# Side-chain edits in a minibinder against a Rhodobacterales methyltransferase domain

A tryptophan, the bulkiest of the amino acids, sits among strands and helices at this site on a methyltransferase domain-containing protein from Rhodobacterales. A 90-residue minibinder was edited against it, each mutant being built on and compared with the best design so far, the baseline. All structures and binding outcomes here were computed, not measured.

Target sequence: MTGFNAFQYADPVAALREARRVTRPGGKVFIMTWGEPGSMEATALVAALKPLLPPPPANAAGPFYLSEQGKLQELAASAGLDPQEVFDVPLQWIYPDLATALRGLGSSGVAVKAAETSEQNALDAAHQAALAAFVQPDGSYRIGASFRVLMANAQA

Starting binder: GKKEPITIVDLEVGGNIVLATRLDLPPEGEEESRSDGVVYEDAFGDLQELEADVTVTKDKVTMIPKIRYLDSDDPDDVQIFEVEFPLDSN

Here is the predicted structure of the unmutated complex.
């Protein structure tokens, strides 16, 4: 097995060009990001933070920017990949208890911005209220989500 | 030998953090695994690792992204979810 490592990039096109380079012609690149926000229960957790946030900059990309229809294909094509198909993969976000859920949700960039704009207690209250819909009989939390996967040829 | 390369790219935080794993497909009945990650500082000043365990067989990819607090004394203090998809499109 020939492997390589993680990248941290400010530019996802540059990252995909590197993925194309290391895959070589004849290989495949699978690109994944969050799925369609309208079909995910997890969207309710993001929506709950909206009152705690400053208005977004006019041209700011949201957390689901790459999940918009056609965006993965555009990104892949910009990197010189040859997009073939896109599909969604369902998953569940599971936390064993409320304290763990609040810590996990509070770590996102959106949650951090909300805490900077409002108090931490307001962030925790908003998340706790939104999480109430997802509590299970055993006290755990289960939130539906999905990933979107694009399969592309590295180059024909 | 002769191998078919694949690369699996996980785009996080709107594409600002990328995990990418390149593998050669294993023979039928075998599997290959790799774990890669990136460490970053969140806005609370806590170090987190976004790590992905990737397992590939001839027929499918299983990827387990994890977000772990590196400042935590509890090694089980981690968010884990699983993505699985087939490699054969026909």
């Amino acid at each position: 097995m020939t492997g390589f490592n993680a990248f941290q990039y400010a530019d996802p096109v540059a990252a995909l060009r590197e993925a194309r380079r290391v895959t070589r012609p004849g290989g495949k690149v699978f690109i994944m990001t969050w799925g369609e926000p309208g079909s995910m229960e997890a969207t309710a957790l993001v929506a709950a933070l909206k009152p705690l946030l400053p208005p977004p900059p006019a041209n700011a990309a949201g957390p689901f920017y790459l999940s918009e229809q056609g965006k993965l294909q555009e990104l892949a094509a910009s990197a010189g990949l040859d997009p073939q198909e896109v599909f969604d993969v369902p998953l569940q976000w599971i936390y064993p208890d409320l304290a763990t859920a609040l810590r996990g949700l509070g770590s996102s960039g959106v949650a951090v911005k909300a805490a900077e704009t409002s108090e931490q207690n307001a962030l925790d209250a908003a998340h706790q209220a939104a999480l109430a819909a997802f509590v299970q009989p055993d006290g755990s939390y289960r939130i539906g989500a999905s990933f979107r996967v694009l399969m592309a040829n590295a180059q024909a | 030998g002769k191998k078919e390369p694949i690369t699996i790219v996980d785009l996080e935080v709107g594409g600002n953090i990328v995990l990418a794993t390149r593998l050669d497909l294993p023979p039928e009945g075998e599997e290959e695994s790799r774990s890669d990650g990136v460490v970053y500082e969140d806005a609370f000043g806590d170090l987190q690792e976004l790590e992905a365990d990737v397992t590939v067989t001839k027929d499918k990819v299983t990827m387990i992204p994890k977000i772990r607090y590196l400042d935590s004394d509890d090694p089980d203090d981690v968010q884990i979810f699983e993505v699985e998809f087939p490699l054969d499109s026909n």

## 1. Ser33Tyr

Ser33Tyr was predicted to diminish binding sharply and was dropped. The binder's serine, on strand 3, had no steady target contact, and the mutant could not be placed reliably. Lost contacts offered no explanation, though the large ring may have disturbed the binder's own fold.

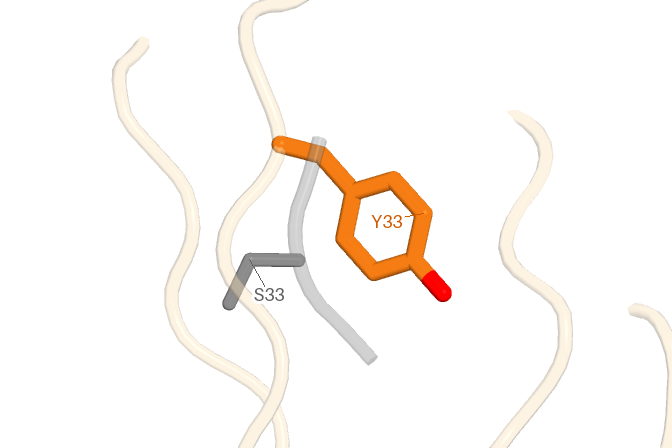
Ser33Tyr, with no target residue near enough to draw; close-ups show old side chains in gray, new ones in orange and target residues in blue. Throughout, dashed lines are the polar contacts of just the one model drawn; the discussion ignores those that don't recur across predictions.

## 2. Val83Leu

Val83Leu left predicted binding about the same, so valine stayed. On the binder's strand 7, both residues lay against target Met32, Val89 and Phe147. This hydrophobic patch apparently accepted an extra carbon without rewarding it.

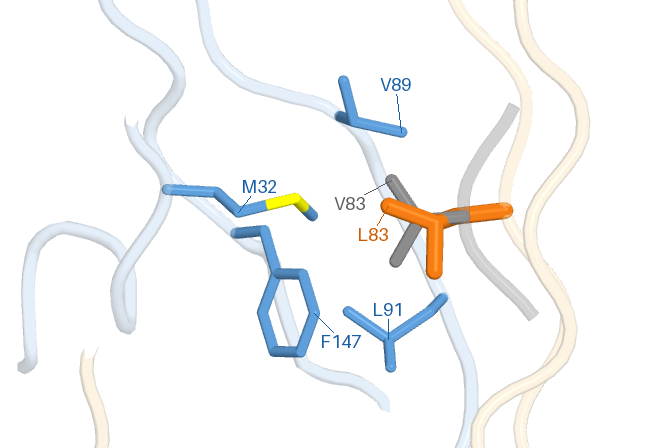
Val83Leu with target Met32, Val89, Leu91 and Phe147.

## 3. Ile17Val

With Ile17Val, the modelled interaction got stronger, making this mutant the baseline. The strand 2 isoleucine had grazed target Phe7, while valine grazed both Phe7 and Gln8. Binder Ile8 also gained contact with target Phe30, so the benefit may have come indirectly, through better seating of the neighbouring strand.

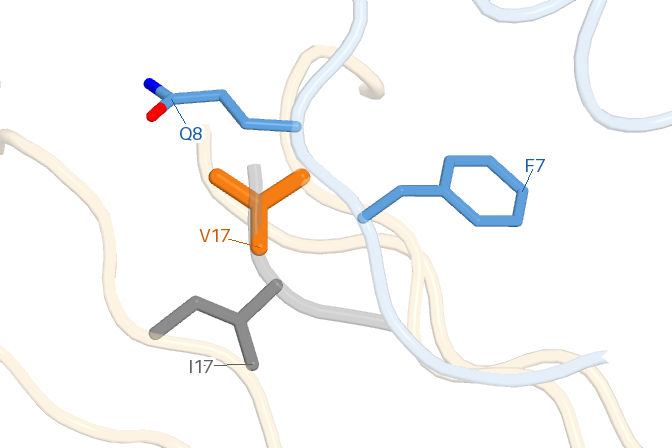
Ile17Val with target Phe7 and Gln8.

## 4. Ala20Leu and Phe44Glu

Together, Ala20Leu and Phe44Glu made little difference to predicted binding, and neither was kept. On strand 2, leucine extended alanine's contact with target Phe4 to Phe7, Glu18 and Ala19. The loop glutamate stayed against target Lys113 but gave up the ring's packing on Leu53 and Pro54. Gains and losses may have cancelled.

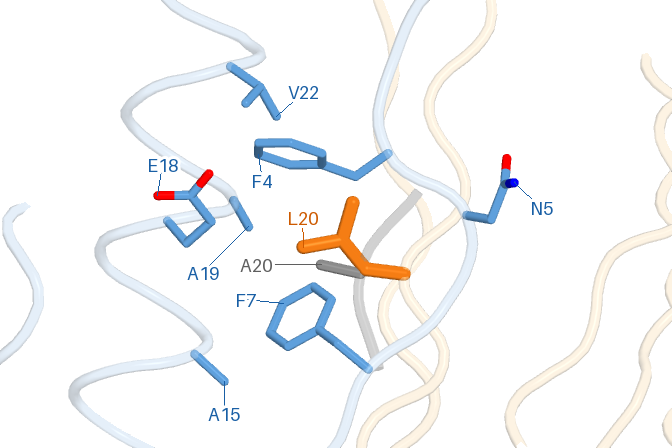
Ala20Leu with target residues including Phe4, Phe7, Glu18 and Ala19.

## 5. Thr21Ser and Phe44Tyr

Thr21Ser with Phe44Tyr was predicted to boost binding, and both were carried forward. Serine lost threonine's faint touch on target Phe4. Tyrosine preserved the ring contacts with target Leu53, Pro54 and Lys113 and added a hydrogen bond to the Pro54 backbone. Its hydroxyl seemed the likelier contributor, although neither edit was tested alone.

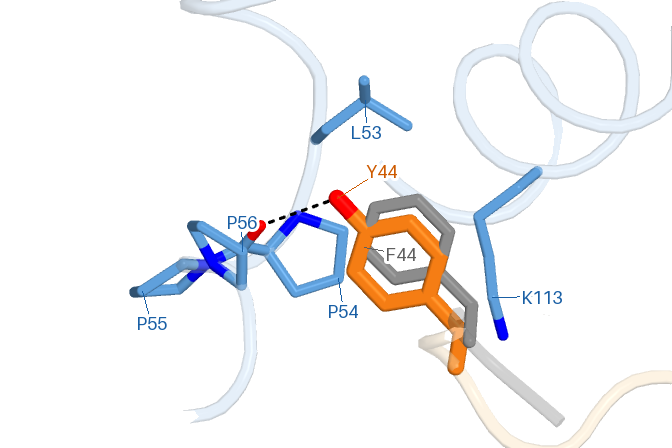
Phe44Tyr with target Leu53, Pro54, Pro55, Pro56 and Lys113.

## 6. Val9Ile, Arg34Glu and Gly37Thr

The modelled interaction got weaker with Val9Ile, Arg34Glu and Gly37Thr, and the baseline stood. Isoleucine kept strand 1's backbone bonds to target Phe30 and Met32, adding Ala19 and Val29 to valine's contacts with Leu16 and Ile31. On strand 3, glutamate reached target Gly3, while threonine lost glycine's slight contacts. Binder Glu12 also lost its hydrogen bond to target Trp34, but no single culprit emerged.

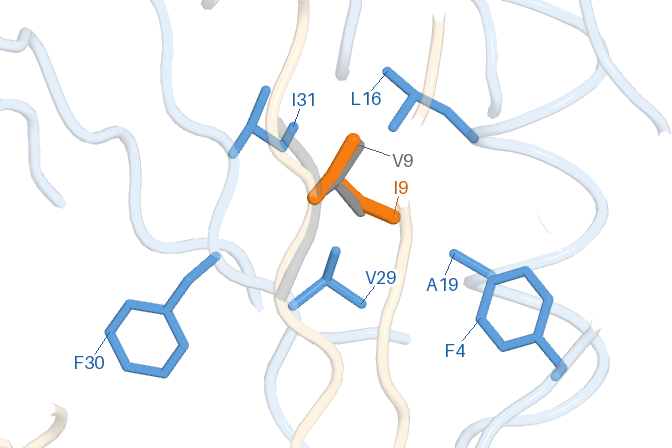
Val9Ile with target residues including Leu16, Ala19, Val29 and Ile31.

## 7. Arg22Phe and Leu87Glu

Arg22Phe plus Leu87Glu was predicted to diminish binding severely, and both were discarded. The strand 2 arginine had touched target Val22 and hydrogen-bonded to its backbone, while the loop leucine had covered target Phe30. The mutant had no dependable pose. Removing a hydrogen-bond donor or putting charge beside an aromatic ring could each have hurt.

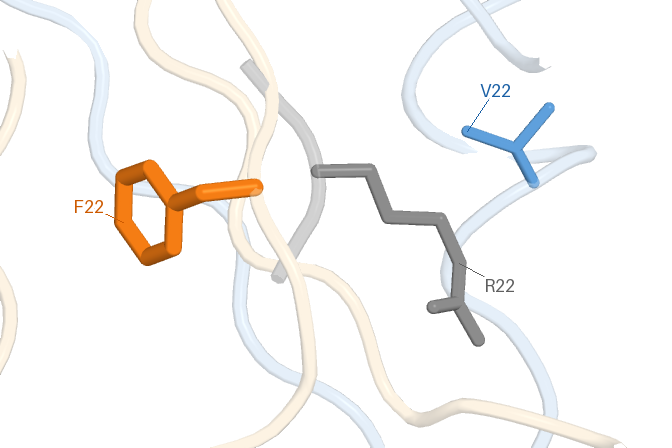
Arg22Phe near target Val22, with the mutant overlaid on the earlier pose.

## 8. Ile8Val and Asp36Glu

Predicted binding held steady with Ile8Val and Asp36Glu, leaving the baseline in place. On strand 1, valine touched target Met32 instead of Phe30. On strand 3, the longer glutamate packed against target Asn5, which aspartate had only brushed. Binder Asp10 lost contact with target Met32, so these conservative edits seemed mainly to redistribute contacts.

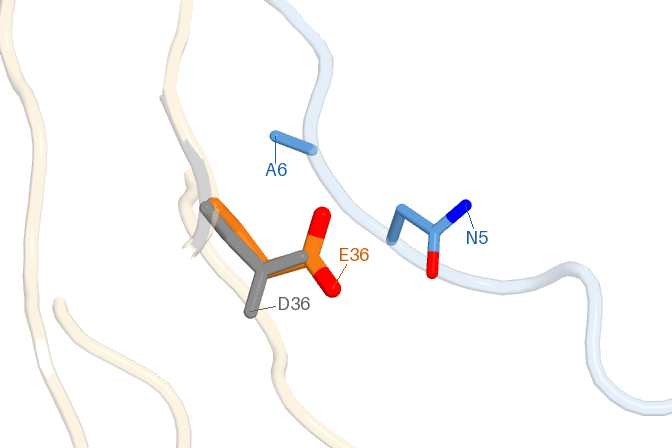
Asp36Glu with target Asn5 and Ala6.

## 9. Glu12Met, Asp74Asn and Phe81Tyr

Glu12Met, Asp74Asn and Phe81Tyr, all in loops, made the modelled interaction stronger and entered the baseline. Glutamate had hydrogen-bonded to target Trp34; methionine did so through its backbone while packing against Trp34 and Phe147. Tyrosine added target Phe147 to the existing contacts with Trp34 and Trp93. Binder position 74 had no steady contact either way. Fuller burial of the aromatic cluster plausibly explained the joint gain.

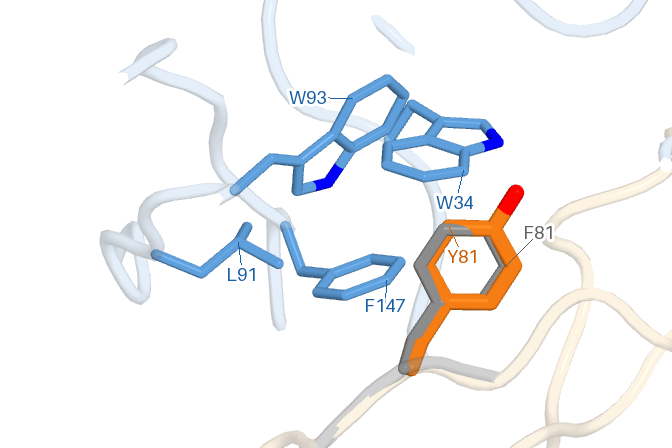
Phe81Tyr with target Trp34, Leu91, Trp93 and Phe147.

## 10. Ala43Gln and Glu84Leu

The pair Ala43Gln and Glu84Leu was predicted to boost binding and was retained. The loop glutamine rested on target Pro57, which alanine had scarcely reached. On strand 7, leucine only skimmed target Val89, as glutamate had. Elsewhere, binder Val78 and Gln79 gained hydrogen bonds to the backbones of target Ser107 and Gly104, respectively, suggesting a partly indirect benefit.

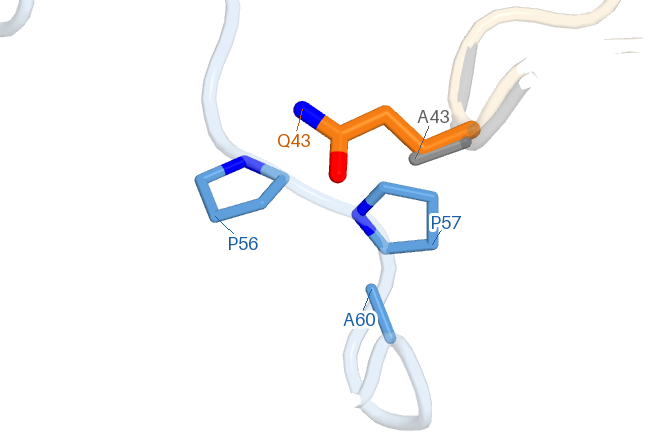
Ala43Gln with target Pro56, Pro57 and Ala60.

## 11. Tyr40His

Under Tyr40His, the modelled interaction got much weaker, so tyrosine remained. Both strand 3 rings touched target Gln8, but the pose shifted, and binder Asn16 and Val18 lost their backbone bonds to target Tyr9 and Phe7. The larger, less polar tyrosine may have supported that pairing.

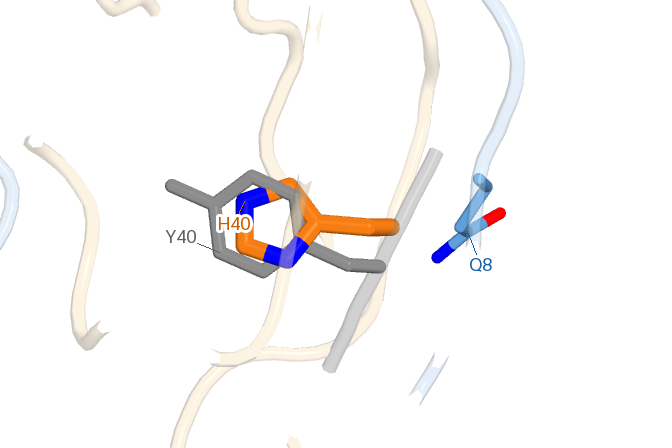
Tyr40His with target Gln8.

## 12. Ile8Trp and Arg22Ala

Combining Ile8Trp and Arg22Ala was predicted to diminish binding greatly, and neither survived. Tryptophan kept contact with target Phe30 and reached Val149, while alanine lost arginine's hold on target Val22. The binder moved, and its Pro5, Val9 and Asp10 lost contacts. Crowding along strand 1, the missing arginine, or both could have been responsible.

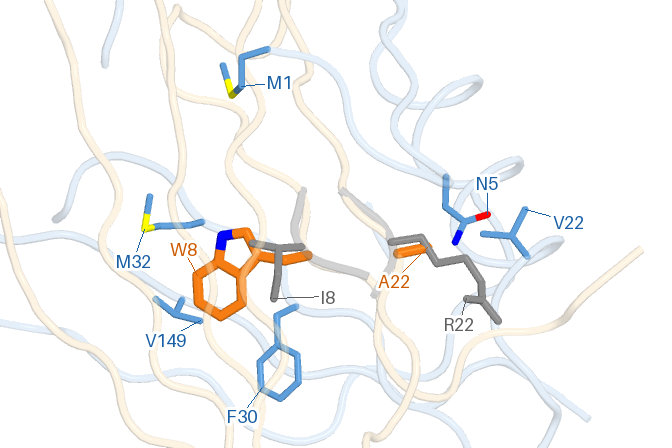
Ile8Trp and Arg22Ala with target residues including Val22, Phe30 and Val149.

## 13. Arg22Met and Gln48Met

Arg22Met with Gln48Met left the modelled interaction far weaker and was set aside. Binder Met22 packed against target Phe4 and Val22 but could not supply arginine's hydrogen bond. On strand 4, Met48 lost glutamine's light touch on target Gly109, and binder Gln79 also lost its bond to target Ser107. Hydrophobic contact apparently did not make up for these polar losses.

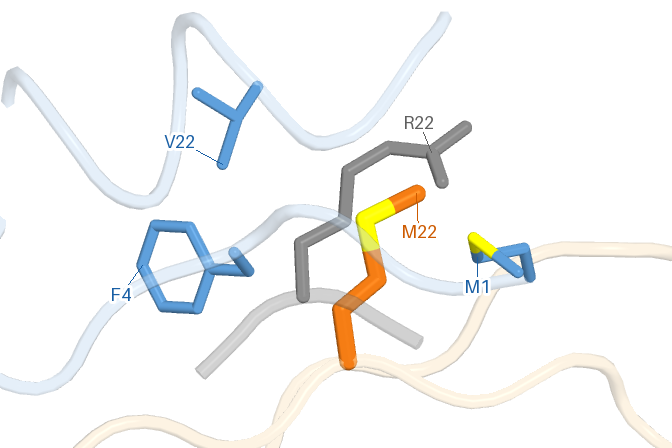
Arg22Met with target Met1, Phe4 and Val22.

## 14. Thr7Ile, Val9Leu and Arg34Leu

Thr7Ile, Val9Leu and Arg34Leu were predicted to diminish binding heavily and were rejected. Threonine had hydrogen-bonded to target Thr23, and binder positions 7 and 9 had paired with the backbone of target Lys28, Phe30 and Met32. Their replacements merely touched Phe30, while binder Leu34 lost a marginal contact with target Gly3. The broken strand pairing was the likeliest cause.

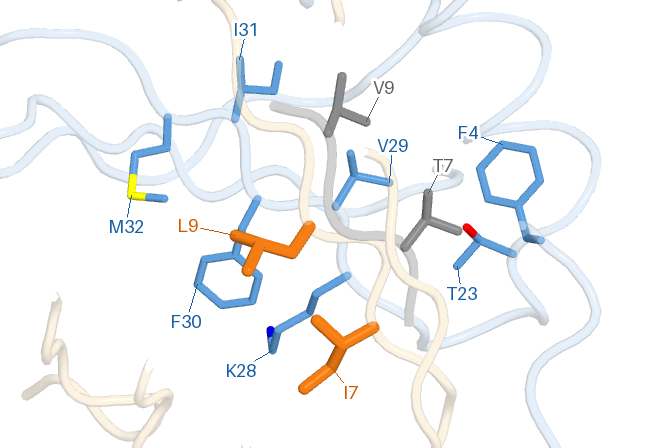
Thr7Ile and Val9Leu with target residues including Thr23, Lys28, Phe30 and Met32.

## 15. Val39Ser, Glu41Phe and Leu87Trp

With Val39Ser, Glu41Phe and Leu87Trp, the modelled interaction got markedly weaker, and none was adopted. On strand 3, serine lost valine's slight contact with target Gln8, and phenylalanine traded glutamate's hydrogen bond to target Tyr9 for a backbone bond to Gln8. Tryptophan added target Lys28 to leucine's Phe30 contact. Binder Val78 and Gln79 lost their bonds to the target backbone, perhaps outweighing that extra packing.

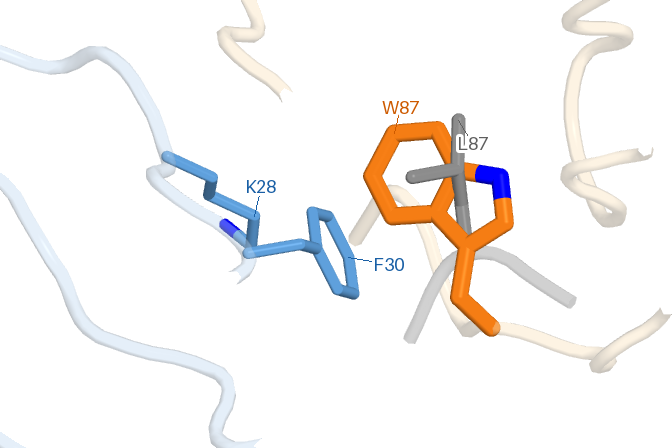
Leu87Trp with target Lys28 and Phe30.

## 16. Ile8Ala and Asn16Ser

Ile8Ala and Asn16Ser were predicted to diminish binding substantially, so the baseline was kept. Alanine no longer reached target Phe30, and the loop serine lost asparagine's packing and backbone pairing with target Tyr9. The pose shifted, costing binder Leu11 and Met12 their backbone bonds to target Thr33 and Trp34. Either smaller side chain could have loosened the fit.

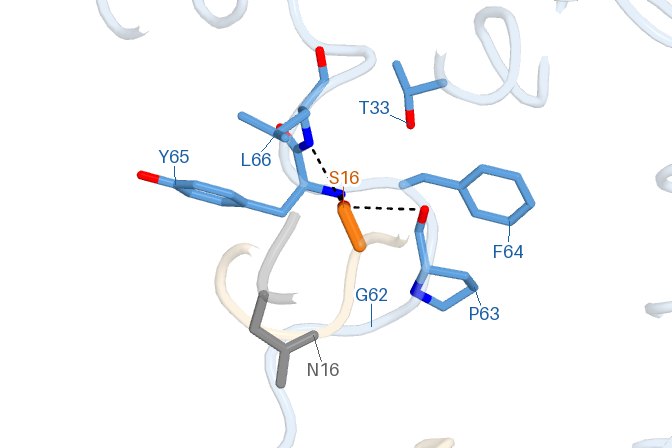
Asn16Ser with target residues including Thr33, Pro63, Tyr65 and Leu66, with the old binder overlaid on the new pose.

## What the predictions favored

Mutant 10 was the best overall, with a confidently modelled interface and predicted binding far stronger than at the start. It carried Glu12Met, Ile17Val, Thr21Ser, Ala43Gln, Phe44Tyr, Asp74Asn, Phe81Tyr and Glu84Leu.

Final binder: GKKEPITIVDLMVGGNVVLASRLDLPPEGEEESRSDGVVYEDQYGDLQELEADVTVTKDKVTMIPKIRYLDSDNPDDVQIYEVLFPLDSN

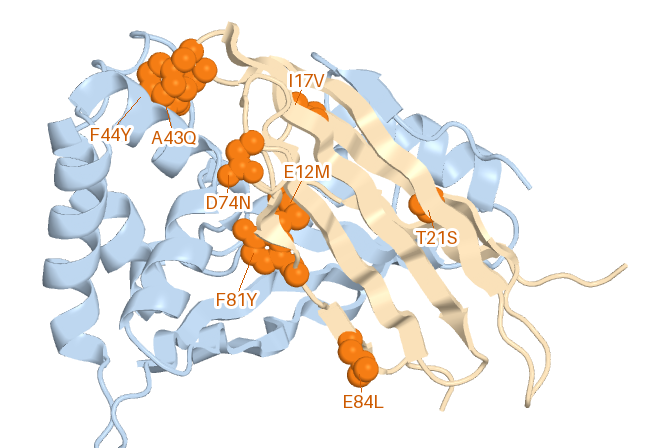
The final complex, with the target in pale blue, the binder in pale orange and changed side chains as orange spheres.

The predictions favored intact backbone pairing: binder Pro5, Thr7, Val9 and Leu11 along target Lys28 to Met32, and binder Asn16, Val18 and Ala20 along target Tyr9, Phe7 and Asn5. Small branched residues suited binder positions 7, 9 and 17, and mid-sized aliphatic ones suited 8, 83 and 87.

Around that framework, the models favored binder Met12 and Tyr81 against target Trp34 and Phe147, Tyr44 bonding to target Pro54, Arg22 bonding to target Val22, and Gln79 beside target Gly104 and Ser107. Many of these preferences rested on combined edits.

The clearest edits to avoid were Ser33Tyr and Tyr40His, each tested alone. Replacing binder Arg22 or Leu87, changing the size of Ile8 drastically, or disrupting strand 1's pairing also accompanied large predicted losses, even when a new side chain touched more of the target.